# Side-chain swaps in a minibinder against a bacterial transcriptional repressor

Target, a bacterial transcriptional repressor: MIQRAGIDMTTKVQREAIVQELRRRGIRVTAQRVAVAEAILGTAEHLTVQEIYQRVCRHLPHITMGTIYNTLEVLMAKGLIQPLPFPGGTRYDTDPTPHVNVLCIRCGQVCDLHDDGGYLERLAELASQRTGFQPLSQQVAIYALCPSCRPR

Starting minibinder: DDDDDDDDEARLLALFQRLDPPELIAFIARYRRYRARRRGRRRRRFRPRDYQEMLRFYRRWRRRRR

The two are predicted to dock like this:
Amino acid sequence: MIQRAGIDMTTKVQREAIVQELRRRGIRVTAQRVAVAEAILGTAEHLTVQEIYQRVCRHLPHITMGTIYNTLEVLMAKGLIQPLPFPGGTRYDTDPTPHVNVLCIRCGQVCDLHDDGGYLERLAELASQRTGFQPLSQQVAIYALCPSCRPR
Amino acid sequence: DDDDDDDDEARLLALFQRLDPPELIAFIARYRRYRARRRGRRRRRFRPRDYQEMLRFYRRWRRRRR
């Protein structure tokens, strides 16, 4: 019976894809780096460093915060994750597709708004036209109040 | 019914093998979030019908990425 095949299959498949992507990006693969990358890239949540640590230490109890920060720096430098600054601490965005993060400054809720209408592409085109710069990437954050935190 | 489940599993595995690594990483992450929100439990065992759910979710997710 393949009762756990889906859970085991997706874990193995994702880990293999993570290892391949690290190699493609020129990142030296280590067990600690793979564990950190799995923790942050394997979720759709916008994790803090502390949340990443909690997930990694379940499997690698001797992992240090220094190793986690170093790995996150490498992932950011190679474009696999992007920081989302908050007054109470940075969260990390792992979605490689064009999108907008809408962030509640009161409670920290994050909603991702995908660009179905091509607005981000048009913004990049406008930027190129107006400045002469060649756009290479973009990150758009809208700081707001969620429905629970806004007045009324 | 059971035969359709085996075909769906094989098709999904073949898709995983052909999908670019960053897309595959993101897809599995999104599917896990979707599945967790429906039940809120990690103990739910994978069943053959779950492959059909994954395929349907993939089609919706792929459409949004275009």

All structures and binding changes were predicted by computation, and none was checked by measurement.

## 1. Candidate L15I+L24I

The predicted change in binding for L15I+L24I was an increase over the starting design. Binder position 24, in helix 2, lay against target V13 and A17 as either leucine or isoleucine, while position 15, in helix 1, made no lasting contact. Binder F46 gained a contact with target T10. Isoleucine may have fitted the small hydrophobic patch better, but neither swap was tested alone. Both were carried forward into the template, the best design so far.

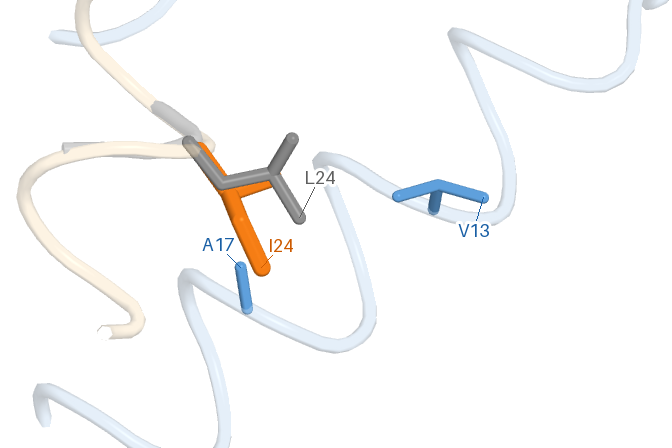
L24I beside target V13 and A17, with the old side chain in gray, the new one in orange and target residues in blue. Each close-up shows one of several predicted models, with close polar atoms joined by dashes; the discussion ignores those that don't recur across predictions.

## 2. Candidate A29N+R30Y

A29N+R30Y was computed to be unfavorable for binding. In binder helix 2, N29 kept alanine's contacts with target G42 and T43 and added hydrogen bonds to target Q14 and the L41 backbone. However, Y30 found no steady partner in place of arginine's salt bridge with target D95, and binder R33 lost its hydrogen bond to the target A44 backbone. These losses may have outweighed the gains, and the template was retained.

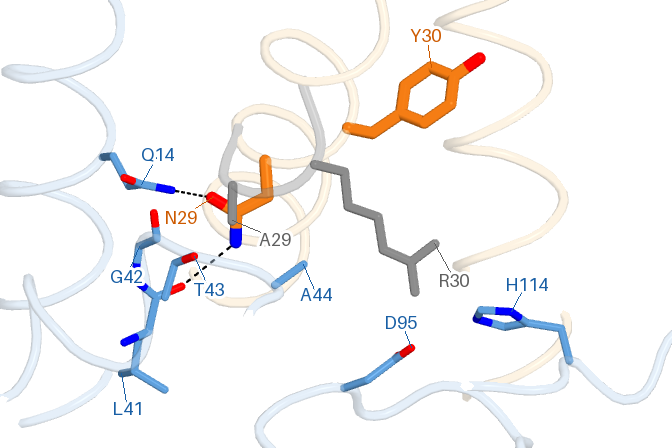
A29N+R30Y with target Q14, L41, G42, T43, A44 and D95.

## 3. Candidate I24V+I25V

The I24V+I25V variant was expected to bind far less tightly than the template and was dropped. Each swap shortened a helix 2 side chain by one carbon. Binder V24 still reached target A17 but no longer V13. Binder V25 kept its backbone hydrogen bond to target Q14 and its contacts with A17, I18 and L41. Looser hydrophobic packing was a plausible cause, although the contacts changed little for so large a decline.

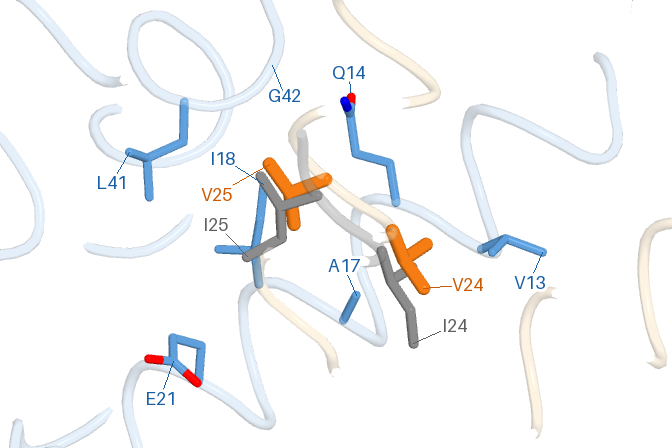
I24V+I25V with target V13, Q14, A17, I18 and L41.

## 4. Candidate I25H+R32S

For I25H+R32S, the modelled change in binding was a large decrease. No reliable bound arrangement emerged. In the template, binder I25 rested on target A17, I18 and L41, and binder R32, farther along helix 2, hydrogen-bonded to target T10, T11 and Q14. Histidine was perhaps too polar for the first site, or serine too short for the second. Neither swap was kept.

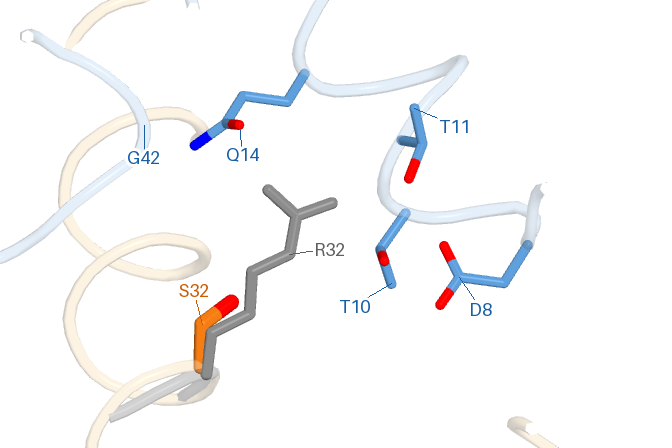
R32S, with the variant overlaid on the template's pose, near target T10, T11 and Q14.

## 5. Candidate I24L+A29S

The prediction for I24L+A29S was unfavorable, leaving the template unchanged. The restored binder L24 still met target V13 and A17. Where alanine had rested against target G42 and T43, S29 kept the T43 contact and hydrogen-bonded to Q14 and the backbones of L41 and G42. Those bonds may not have repaid the cost of stripping water from a hydroxyl group, or the return to leucine may have been responsible.

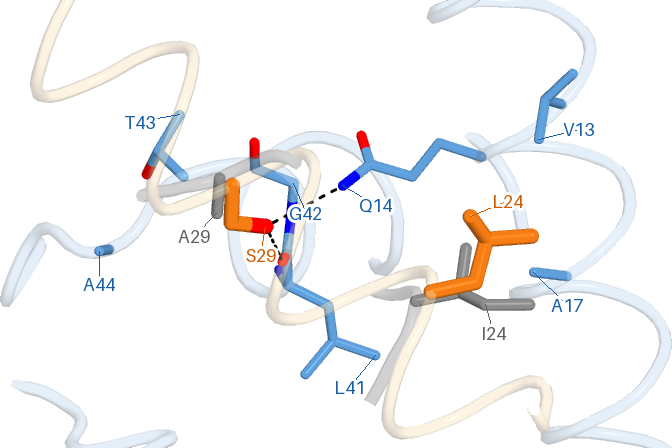
I24L+A29S with target V13, Q14, A17, L41, G42 and T43.

## 6. Candidate I25Y+R41P

The I25Y+R41P variant was predicted to bind about as well as the template. Binder Y25 preserved the backbone hydrogen bond to target Q14 and the contacts with A17, I18 and L41, and also leaned against Q14 and E21. Binder loop position 41 had no steady partner before or after. The site around position 25 thus appeared able to hold a larger side chain, with no evident benefit, and the template stayed.

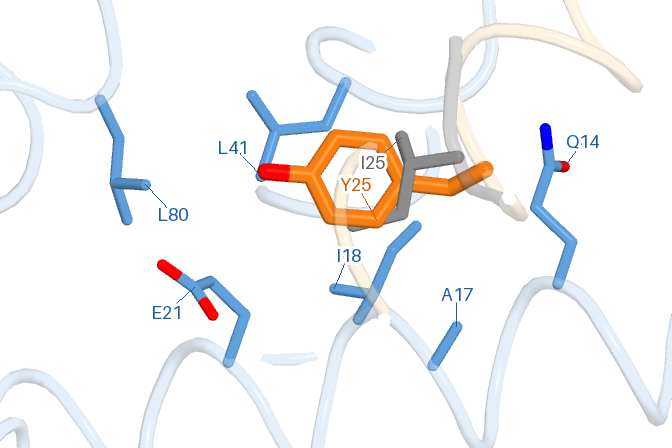
I25Y among target Q14, A17, I18, E21 and L41.

## 7. Candidate A26S+R32M

The computed change in binding for A26S+R32M was a large decrease. The variant could not be placed on the target with confidence and was discarded. Binder A26, in helix 2, had made no stable contact, whereas R32 had hydrogen-bonded to target T10, T11 and Q14. A methionine side chain cannot donate such bonds, making R32M the likelier cause, although serine might also have weakened the helix.

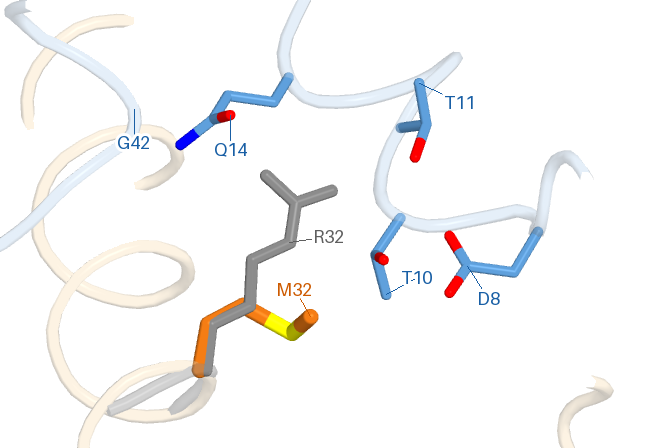
R32M, with the variant superimposed on the template's pose, near target T10, T11 and Q14.

## 8. Candidate I25L+A29Y

I25L+A29Y was modelled as strongly unfavorable and was not adopted. Its binding mode was uncertain. Binder A29 had sat against target G42 and T43, where a tyrosine ring may have lacked room. Leucine at binder position 25 preserved hydrophobicity but altered the shape presented to target A17, I18 and L41, which could also have contributed.

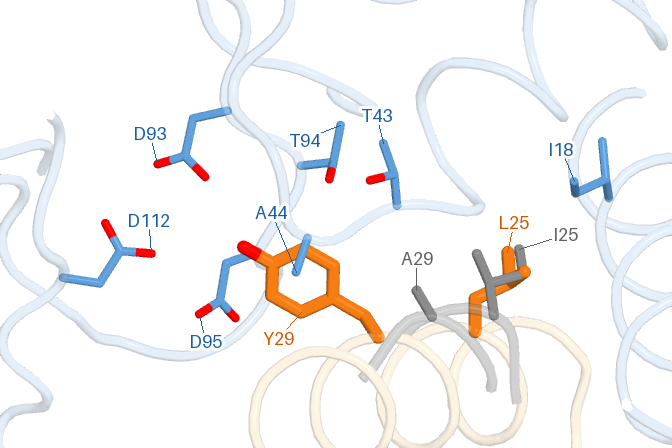
I25L+A29Y with target I18, T43, A44, T94 and D95.

## 9. Candidate I25T+I28L

The I25T+I28L variant was expected to bind much more weakly than the template, which was retained. No dependable complex was obtained. Threonine put a hydroxyl group where binder I25 had met hydrophobic target A17, I18 and L41. One helical turn away, leucine reshaped binder position 28, which had covered target T10, V13 and Q14. Either swap could have disturbed the seating of helix 2.

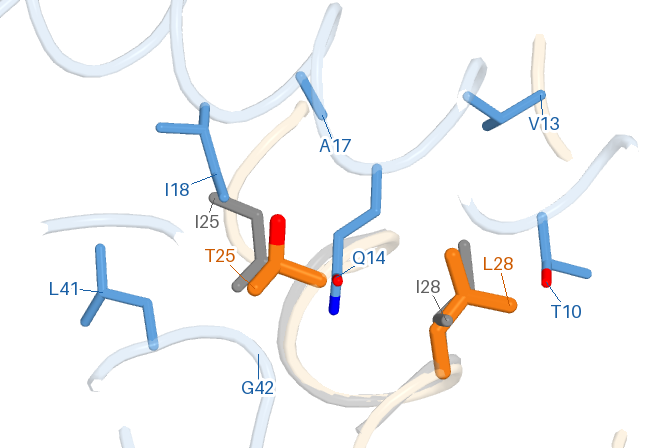
I25T+I28L, with the variant overlaid on the template's pose, beside target T10, V13, Q14, A17, I18 and L41.

## 10. Candidate F16W+F46R

For F16W+F46R, the predicted change in binding was a decrease. In binder helix 1, W16 touched target M9 and V13 as phenylalanine had. In the binder loop, R46 lost the contacts of F46 with target D8 and T10, which offered the more direct explanation. New contacts from binder E9 to target M9 and from binder P21 to target E21 apparently did not compensate, and the pair was dropped.

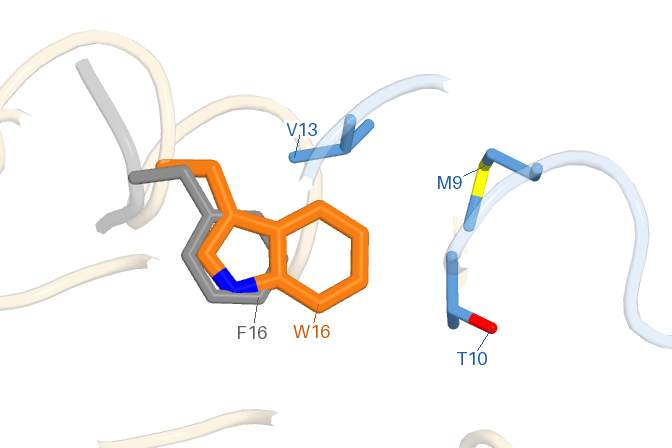
F16W with target M9, T10 and V13.

## 11. Candidate I25V+R65W

I25V+R65W was computed to be highly unfavorable and was set aside. Its position on the target was unresolved. Binder R65, near the chain's end, had only grazed target T97, whereas I25 had been seated on target A17, I18 and L41. As in candidate 3, valine may have filled that site poorly, though an effect of the tryptophan could not be excluded.

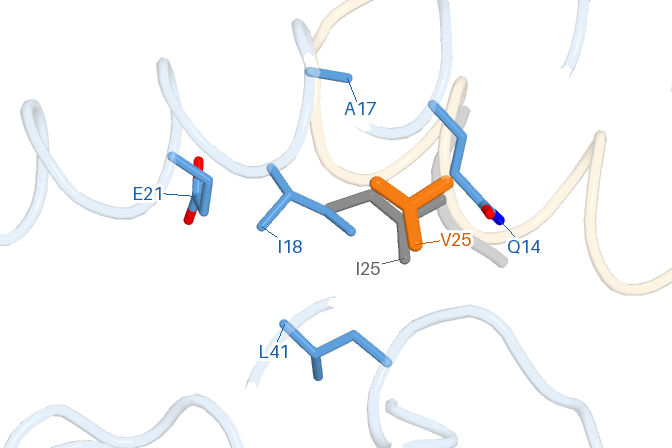
I25V with target Q14, A17, I18, E21 and L41.

## 12. Candidate I25V+R35H

The I25V+R35H variant was predicted to bind far less tightly than the template. It gave no trustworthy bound structure and was not kept. Binder R35, in helix 2, had made no lasting target contact. I25V had now accompanied a large decline with three different partners, suggesting that isoleucine's extra carbon mattered against target A17, I18 and L41.

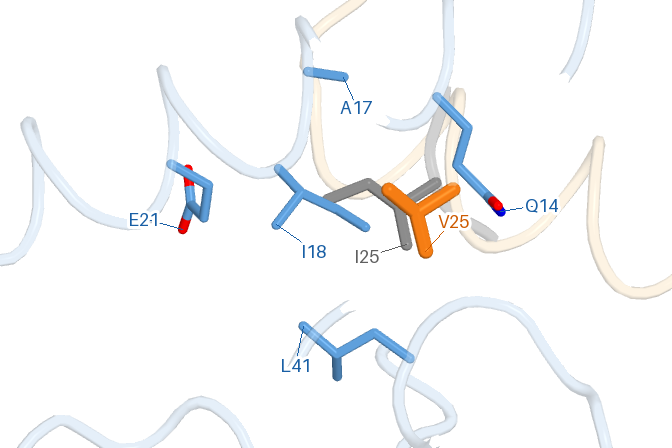
I25V, with the variant placed on the template's pose, beside target Q14, A17, I18 and L41.

## 13. Candidate I25F+R32H

The modelled change in binding for I25F+R32H was a large decrease, and the template stood. The new contacts could not be assigned reliably. Because tyrosine had been tolerated at binder position 25, aromatic bulk alone seemed an unlikely cause. More plausibly, the shorter, mostly uncharged histidine could not reproduce the hydrogen bonds from binder R32 to target T10, T11 and Q14.

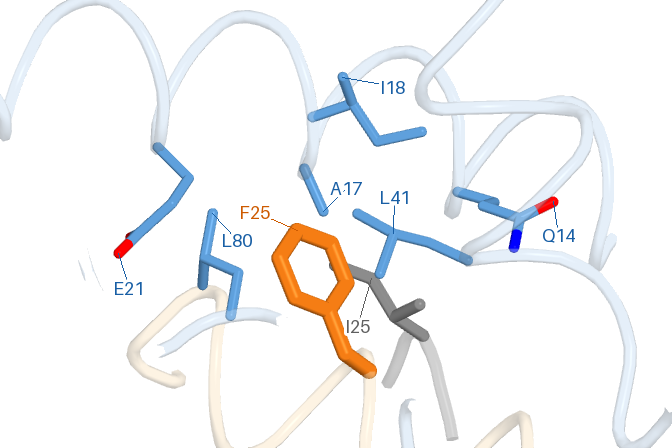
I25F among target Q14, A17, I18, E21 and L41.

## 14. Candidate A29Q+R35Q

The prediction for A29Q+R35Q was unfavorable, and neither swap was kept. Binder Q29 exchanged alanine's contacts with target G42 and T43 for contact with L41 and hydrogen bonds to T94 and the L41 backbone. Binder position 35 remained unengaged, and R32 gained a bond to the target G42 backbone. However, binder I25 lost its bond to target Q14 and its contact with L41, and binder R30 lost its salt bridge with target D95. The longer side chain at position 29 may have displaced these neighbors.

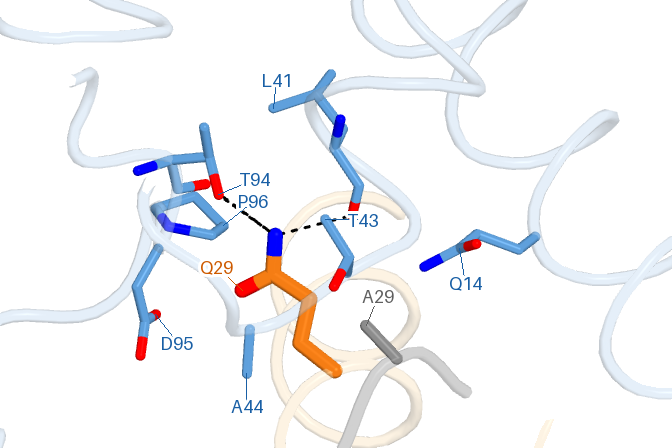
A29Q with target Q14, L41, T43, T94 and D95.

## 15. Candidate P21H+R30H

The P21H+R30H variant was expected to bind much less tightly than the template and was discarded. Its placement was uncertain. Binder P21, early in helix 2, had rested against target A17 and Q20, and binder R30 had paired with target D95. Histidine offers neither proline's compact rigidity nor arginine's dependable positive charge, so either swap may have been costly.

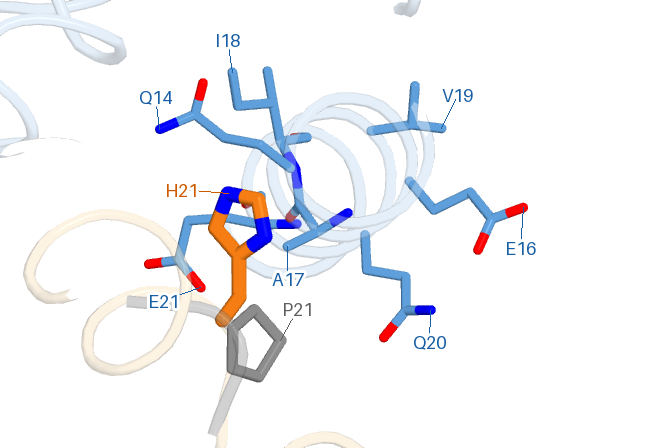
P21H, with the variant overlaid on the template's pose, near target A17, Q20 and E21.

## 16. Candidate P22A+F46I

For P22A+F46I, the computed change in binding was a large increase. In binder helix 2, A22 only brushed target E21, against which proline had packed. In the binder loop, I46 kept phenylalanine's contact with target T10 and replaced packing against D8 with a backbone hydrogen bond.

Elsewhere, binder I25 reached target E21, binder A29 reached target A44, and binder I28 lost target V13. Binder R32 gained a hydrogen bond to the target G42 backbone and lost the one to T10. The smaller side chains may have let the loop and helix settle more favorably, but their contributions were not separated. This candidate became the template.

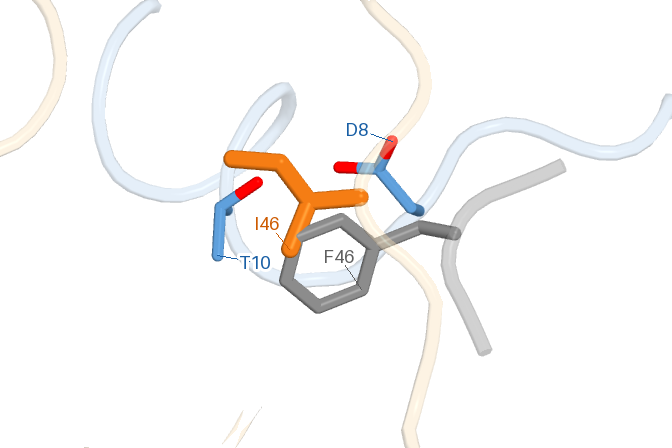
F46I, with the old binder overlaid on the new pose, beside target D8 and T10.

## 17. Candidate I28L+R41P

I28L+R41P was modelled as unfavorable relative to the new template and was not adopted. Binder L28 kept target Q14 but lost T10, and binder P41 grazed target E45. The binder shifted, bringing its I24 to target V13 and its R30 into a hydrogen bond with target T97. Binder I25 lost its backbone bond to target Q14, and binder A29 left target G42 and T43. Since R41P had appeared in a neutral candidate, the altered branching at position 28 seemed the likelier cause.

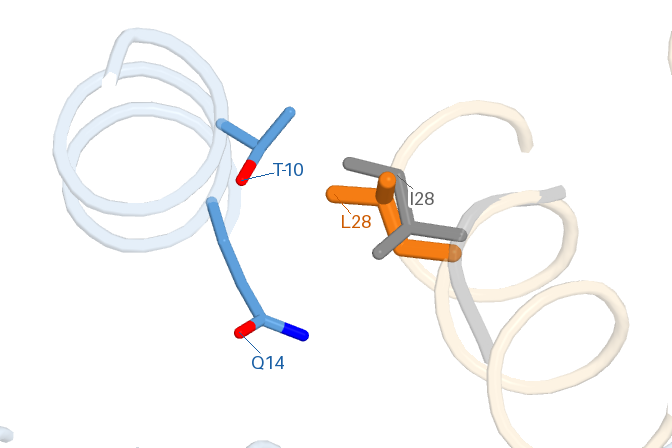
I28L, with the old binder superimposed on the new pose, beside target T10 and Q14.

## The best design and what the predictions favored

Candidate 16 was the best design overall. It carried L15I+P22A+L24I+F46I and was predicted to bind far better than the starting minibinder.

Final sequence: DDDDDDDDEARLLAIFQRLDPAEIIAFIARYRRYRARRRGRRRRRIRPRDYQEMLRFYRRWRRRRR

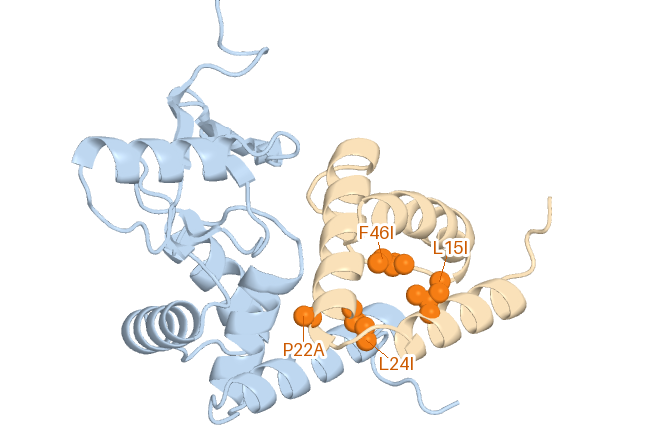
The whole final complex, with the target in pale blue, the binder in pale orange and side chains that differ from the start as orange spheres.

Binder helix 2 carried most of the modelled interface. The predictions favored isoleucine at binder positions 24, 25 and 28, facing target T10, Q14, A17, I18 and L41, and a small alanine at position 29 against target G42, T43 and A44. They also favored keeping long, positively charged side chains: binder R30 for target D95, and binder R32 for target T11, Q14 and the G42 backbone. Binder R33, which paired with target D112, was never varied. Around this core, the favored binder kept F16 against target M9 and V13 and P21 against target A17 and Q20, and combined alanine at position 22 with a loop isoleucine at position 46 beside target D8 and T10.

The predictions disfavored candidates that replaced binder R30 or R32, put leucine at position 28, or enlarged A29, even when this added hydrogen bonds. Shortening binder I25 repeatedly accompanied large predicted losses, and tyrosine was the only replacement there that appeared tolerated. Because all swaps were made in pairs, these preferences at single positions remained inferences.